Researcher: The target is a bacterial DUF551 domain-containing protein.

Target sequence: MNWIPISQLSDDAKIWSGIIVKLYNVGLNVSDKSKDYYEYLISEIYGNNEYLQLTCLSQGEAGNIICVLKKDLPNYYALGKELKRMMKIEDRRYFY

Starting binder: SRRRRARIRRLRMQIRILRKMIQLKEEGKPELINAWAEEEGFNEANRQFVFNWKGVPVSILKQVLQQKKQQLEKALQ

Modeller: All structures and binding effects here are computed; none is measured.

Researcher: Binder Gln67, in helix 4, rests against target Ile65. Assume p.Gln67Trp is introduced. Is binding predicted to drop?

Modeller: Yes, sharply. No reliable bound arrangement emerges, perhaps because tryptophan is too bulky to sit beside this target loop.

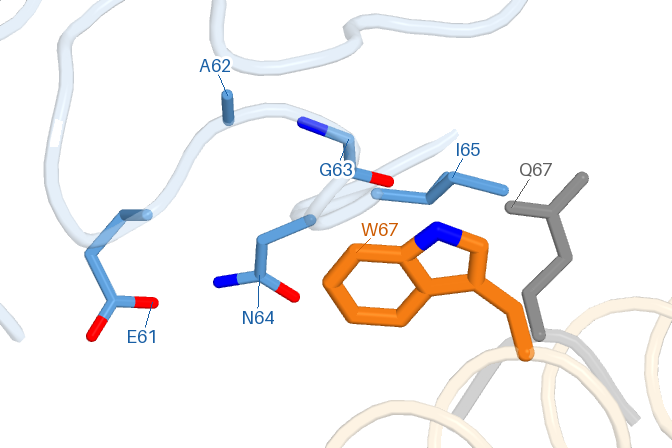
The p.Gln67Trp change beside target Glu61 to Ile65, with the old side chain gray, the new orange and target residues blue. Each close-up shows one of several predicted models, with close polar atoms joined by dashes; the text goes by what most predictions agree on, which may be fewer bonds.

Researcher: Binder Gln48, in helix 3, touches target Ile89, and the binder's loop residue Pro57 meets target Tyr51. Rate p.Gln48Met with p.Pro57Leu.

Modeller: Very harmful, most likely. The binder's placement becomes uncertain. Losing proline's rigidity or glutamine's polarity could be responsible.

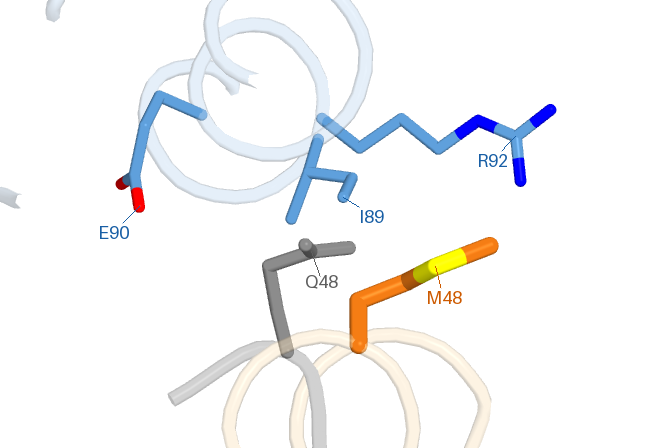
The p.Gln48Met change near target Ile89, Glu90 and Arg92.

Researcher: Binder Arg10, in helix 1, forms a salt bridge with target Glu61 and touches Tyr96; binder Gln67 meets target Ile65. Is binding diminished with p.Arg10Val and p.Gln67Met?

Modeller: Yes, greatly, in the prediction, with no dependable complex. Valine cannot form the salt bridge, but methionine may also fit poorly.

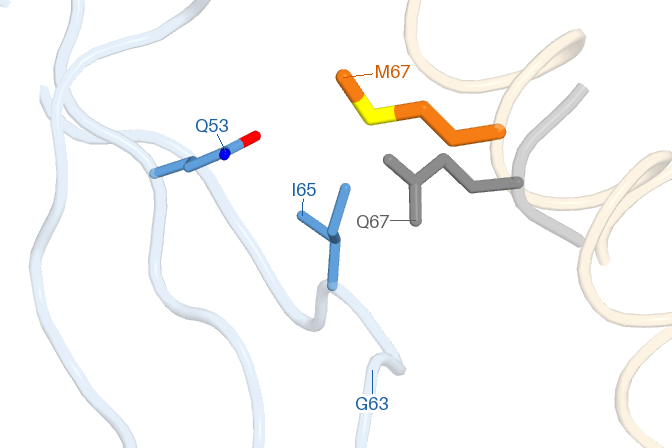
The p.Gln67Met change near target Gln53, Gly63 and Ile65.

Researcher: Binder Arg3, in helix 1, hydrogen-bonds to target Tyr38 and the Gly27 backbone, and touches Leu28. Binder Ile60, in helix 4, nestles against target Ile45, Asn48 and Tyr51. Is binding preserved, improved or reduced following p.Arg3Lys with p.Ile60Asn?

Modeller: Predicted binding is much reduced, and the arrangement is unresolved. Polar asparagine may suit that largely hydrophobic patch badly, though the changes are not separated.

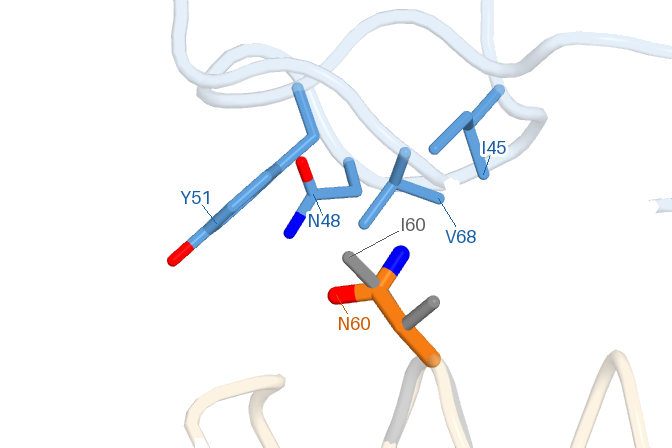
The p.Ile60Asn change overlaid on the earlier pose, near target Ile45, Asn48, Tyr51 and Val68.

Researcher: Assume p.Arg3Met alone replaces that arginine beside target Gly27, Leu28 and Tyr38. Is binding predicted to drop?

Modeller: No, it's predicted to stay about level. Methionine finds no lasting contact, and binder Arg7 loses its salt bridge to target Glu61, so these interactions appear dispensable. The starting design remains the incumbent.

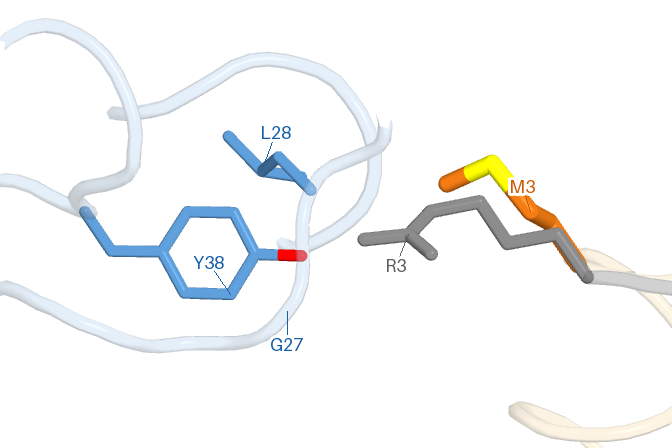
The p.Arg3Met change near target Gly27, Leu28 and Tyr38.

Researcher: Binder Ala45, in helix 3, grazes target Tyr94; binder Gln63, in helix 4, hydrogen-bonds to the target's Tyr46 backbone. Rate p.Ala45Leu with p.Gln63Val.

Modeller: Harmful, most likely. Leucine reaches target Arg93, but valine has no stable partner. The lost hydrogen bond may outweigh the added packing.

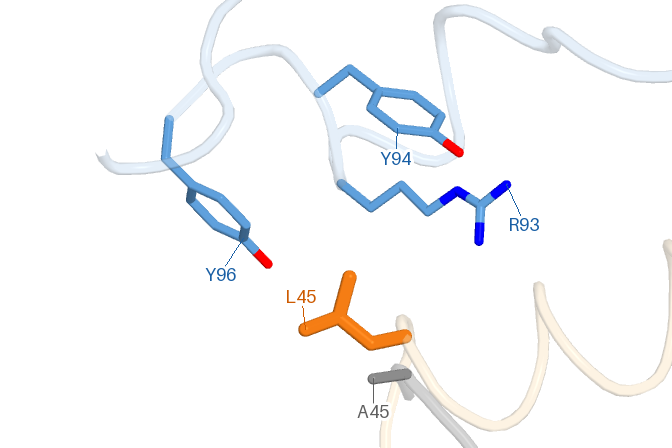
The p.Ala45Leu change near target Arg93, Tyr94 and Tyr96.

Researcher: Binder Glu44, in helix 3, brushes target Tyr94, while binder Ile60 contacts target Ile45, Asn48 and Tyr51. Is binding diminished with p.Glu44Tyr and p.Ile60Ala?

Modeller: Yes, predicted binding falls steeply, leaving no trustworthy placement. Alanine may be too small to cover the patch, although the new tyrosine could contribute.

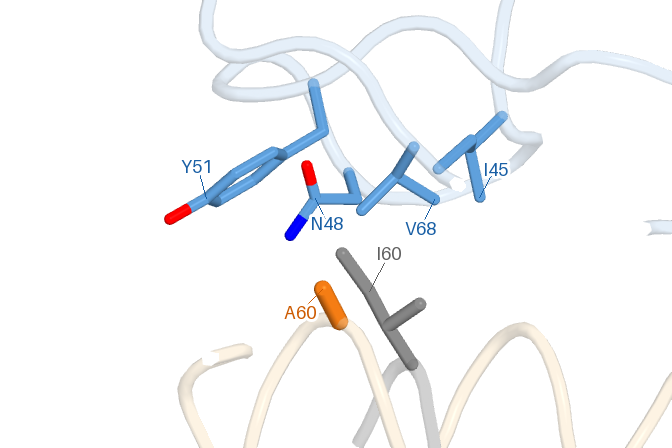
The p.Ile60Ala change near target Ile45, Asn48, Tyr51 and Val68.

Researcher: Binder Gln67 lies against target Ile65. Is binding preserved, improved or reduced following p.Gln67Asn?

Modeller: Greatly improved, by prediction, and this candidate becomes the incumbent. Asparagine keeps that packing and hydrogen-bonds to the target backbone at Gly63 and Ile65. Being one carbon shorter probably positions its amide to match the loop. Binder Gln71 gains contact with target Asn64, and binder Lys74 bonds to the target's Ala62 backbone, though binder Arg3 and Val64 lose some contact.

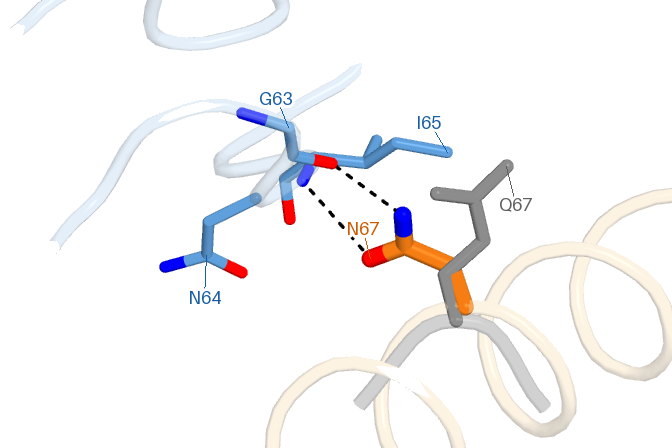
The p.Gln67Asn change near target Gly63, Asn64 and Ile65.

Researcher: Binder Asn67 now holds the target backbone at Gly63 and Ile65. Assume p.Asn67Phe is introduced. Is binding predicted to drop?

Modeller: Yes, severely, with no convincing complex. The ring cannot make those hydrogen bonds and, like tryptophan, probably crowds the loop.

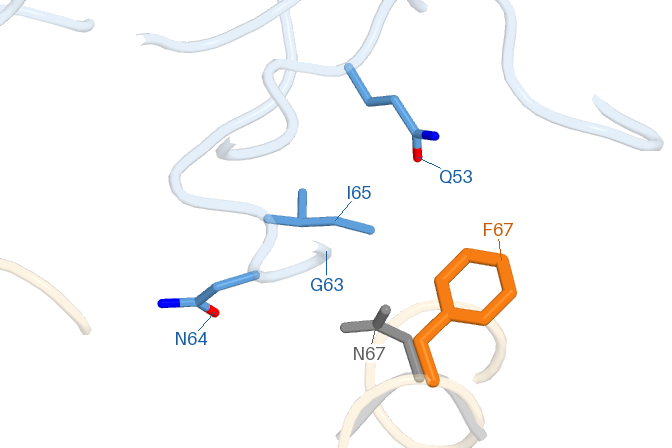
The p.Asn67Phe change near target Gln53, Gly63, Asn64 and Ile65.

Researcher: Binder Gln71, in helix 4, hydrogen-bonds to the target's Ala62 backbone and touches its Gly63 and Asn64. Rate p.Gln71Thr.

Modeller: Harmful, most likely. Threonine keeps only the Asn64 contact, apparently lacking the reach for Ala62. Binder Arg3 regains bonds to target Gly27 and Tyr38 without making up the loss.

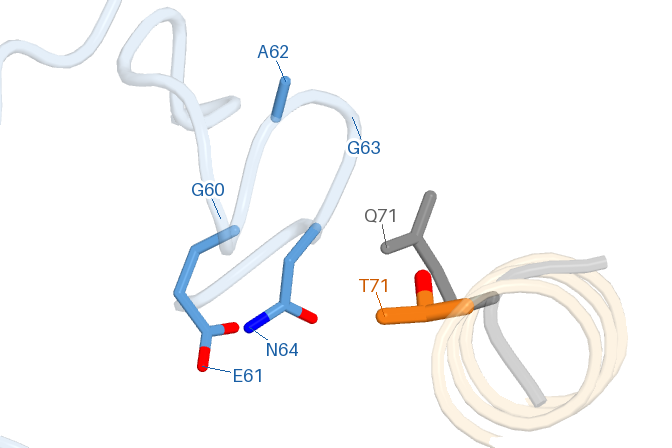
The p.Gln71Thr change beside target Gly60 to Asn64.

Researcher: Binder Gln63 bonds to the target's Tyr46 backbone. Is binding diminished with p.Gln63Val alone?

Modeller: Yes, it is predicted to weaken. Valine again finds no lasting partner, and binder Asn52 loses target Met86. This position seems to favor a longer side chain capable of hydrogen bonding.

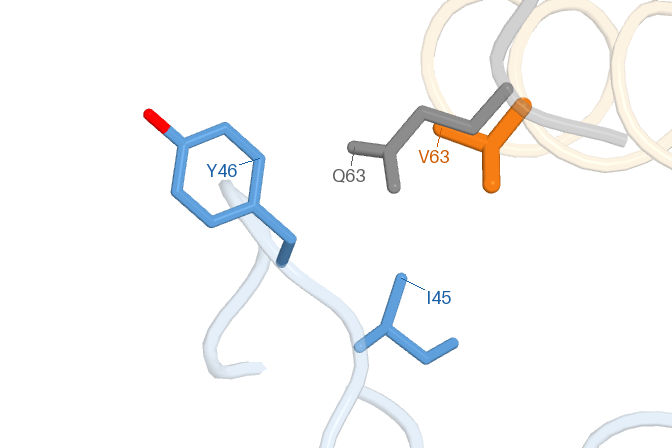
The p.Gln63Val change near target Ile45 and Tyr46.

Researcher: Binder Trp53, in helix 3, lies along target strand residues Ile66, Cys67 and Val68; binder Gln63 bonds to target Tyr46. Is binding preserved, improved or reduced following p.Trp53Phe with p.Gln63His?

Modeller: Improved, as modelled, and both changes enter the incumbent. Phenylalanine covers the same strand. Histidine touches target Ile45 and Ile65 and hydrogen-bonds to target Gln53, while binder Ile60 trades target Tyr51 for Val68. Histidine's polar ring may suit this mixed surface, but neither change can be credited alone.

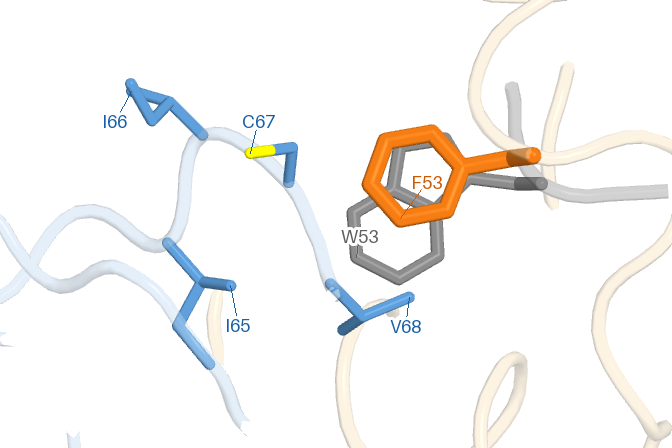
The p.Trp53Phe change beside target Ile65 to Val68.

Researcher: Binder Phe51, in helix 3, skims target Arg85; binder Ile60 meets target Ile45, Asn48 and Val68. Assume p.Phe51Val and p.Ile60Arg are introduced. Is binding predicted to drop?

Modeller: Yes, heavily, and the binder cannot be placed reliably. Burying a charge against hydrophobic residues is a plausible cause, though losing phenylalanine may matter too.

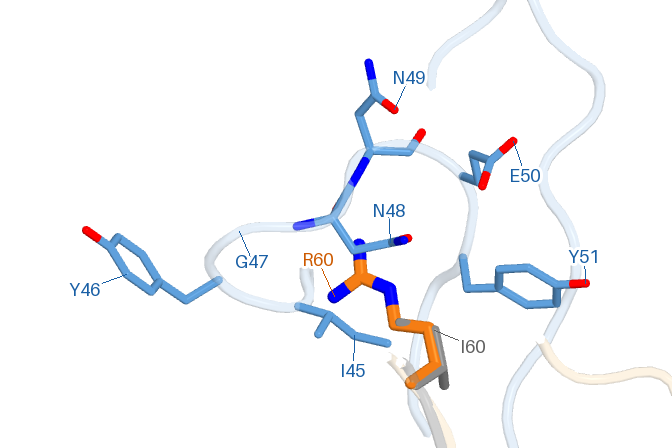
The p.Ile60Arg change overlaid on the earlier pose, beside target Ile45 to Tyr51.

Researcher: Binder Asn52, in helix 3, is modelled against target Met86. Rate p.Asn52Lys.

Modeller: Beneficial, most likely, and it is carried forward. Lysine forms a salt bridge with target Glu90, lies against Ile89 and Glu90, and hydrogen-bonds to the target's Ile66 backbone. Its length and positive charge probably let it span that helix and strand. Binder Gln48 also gains packing and a backbone hydrogen bond with target Ile89.

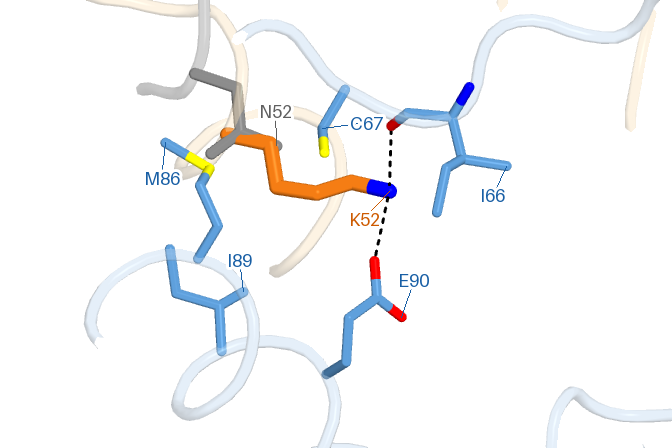
The p.Asn52Lys change near target Ile66, Cys67, Met86, Ile89 and Glu90.

Researcher: Binder Asn67 bonds to the target backbone at Gly63 and Ile65. Is this incumbent's binding diminished by p.Asn67Gln?

Modeller: Yes, diminished in the prediction. Glutamine bonds to Gly63 and still touches Ile65, but loses the bond to its backbone. Binder His63 also loses contact with target Ile65. The extra length probably misaligns the amide.

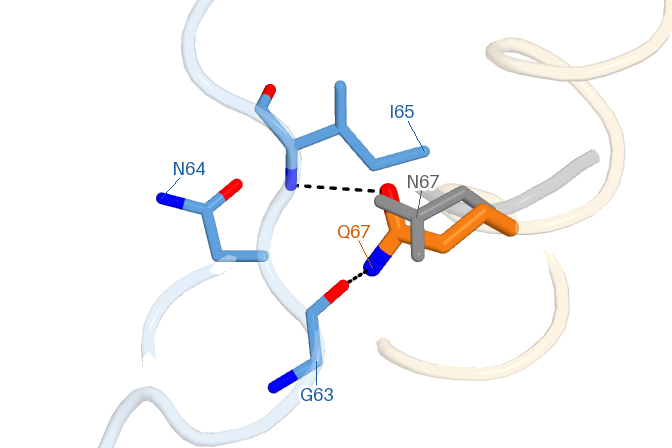
The p.Asn67Gln change near target Gly63, Asn64 and Ile65.

Researcher: The binder's loop residue Val56 touches target Val68. Is binding preserved, improved or reduced following p.Val56Pro?

Modeller: Predicted binding is roughly preserved, so the incumbent stays. Proline keeps that contact, and both it and binder Ile60 pick up target Tyr51. The contacts don't explain why this brings no gain.

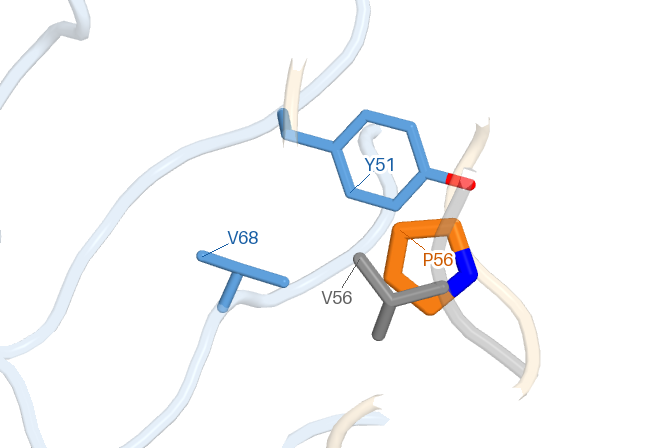
The p.Val56Pro change near target Tyr51 and Val68.

Researcher: Binder Ile60 contacts target Ile45, Asn48 and Val68; binder His63 engages target Ile45, Ile65 and Gln53. Is binding diminished with p.Ile60Trp and p.His63Asn?

Modeller: Yes, a large loss is predicted, with no credible bound arrangement. Tryptophan may overfill the patch, asparagine may give up histidine's packing, or both.

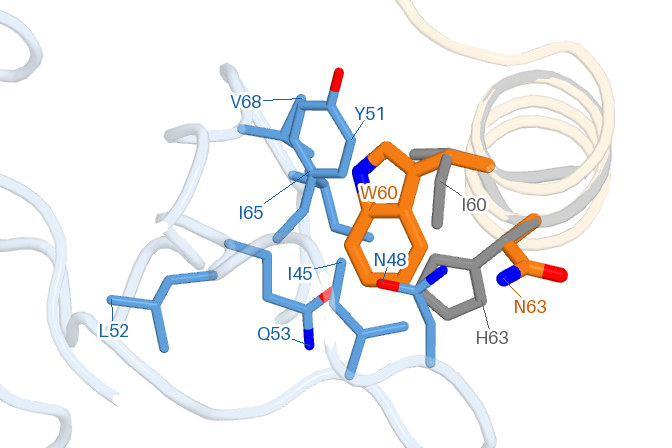
The p.Ile60Trp and p.His63Asn changes overlaid on the earlier pose, near target Ile45, Asn48, Gln53, Ile65 and Val68.

Researcher: Binder Val56 touches target Val68, and binder Asn67 bonds to target Gly63 and Ile65. Rate p.Val56Ile with p.Asn67Ser.

Modeller: Harmful, most likely. Isoleucine adds target Tyr51, but serine only grazes Gly63 and Ile65. Binder Gln48 loses its bond to target Ile89, and binder His63 its contact with target Ile65. Serine may be too short, though its effect is not isolated.

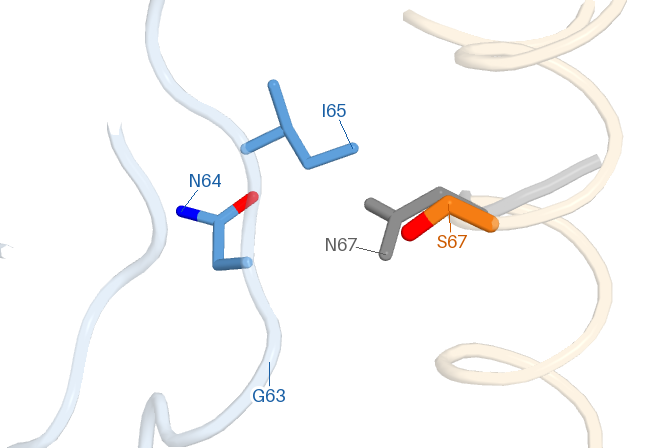
The p.Asn67Ser change near target Gly63, Asn64 and Ile65.

Researcher: Which candidate is best overall?

Modeller: The one carrying p.Asn52Lys, p.Trp53Phe, p.Gln63His and p.Gln67Asn. It is predicted to bind far better than the start, with a confidently modelled interface.

Final binder: SRRRRARIRRLRMQIRILRKMIQLKEEGKPELINAWAEEEGFNEANRQFVFKFKGVPVSILKHVLQNKKQQLEKALQ

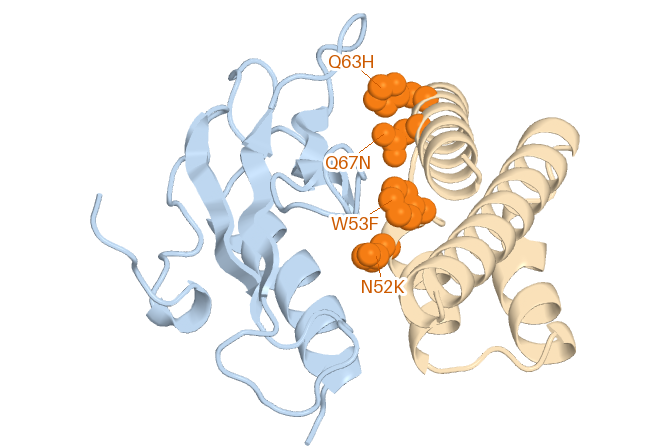
The final complex, with the target pale blue, the binder pale orange and side chains that differ from the start as orange spheres.

Researcher: What does this target want from a binder?

Modeller: The predictions favor polar side chains on helix 4 sized to meet the target backbone from Ala62 to Ile65: above all binder Asn67, then Gln71, with Lys68 and Lys74 alongside. They also favor binder Lys52 reaching target Glu90. Evidence from paired changes supports a medium-sized hydrophobic residue, binder Ile60, against target Ile45 and Val68, and binder His63 beside target Gln53 together with an aromatic Phe53 on the target strand.

They disfavor aromatic rings or the longer glutamine at binder position 67, threonine at 71 and valine at 63. Every candidate replacing Ile60 fares far worse, though always with another change present. Binder positions 3 and 56 appear more tolerant, and extra contact alone does not ensure better predicted binding.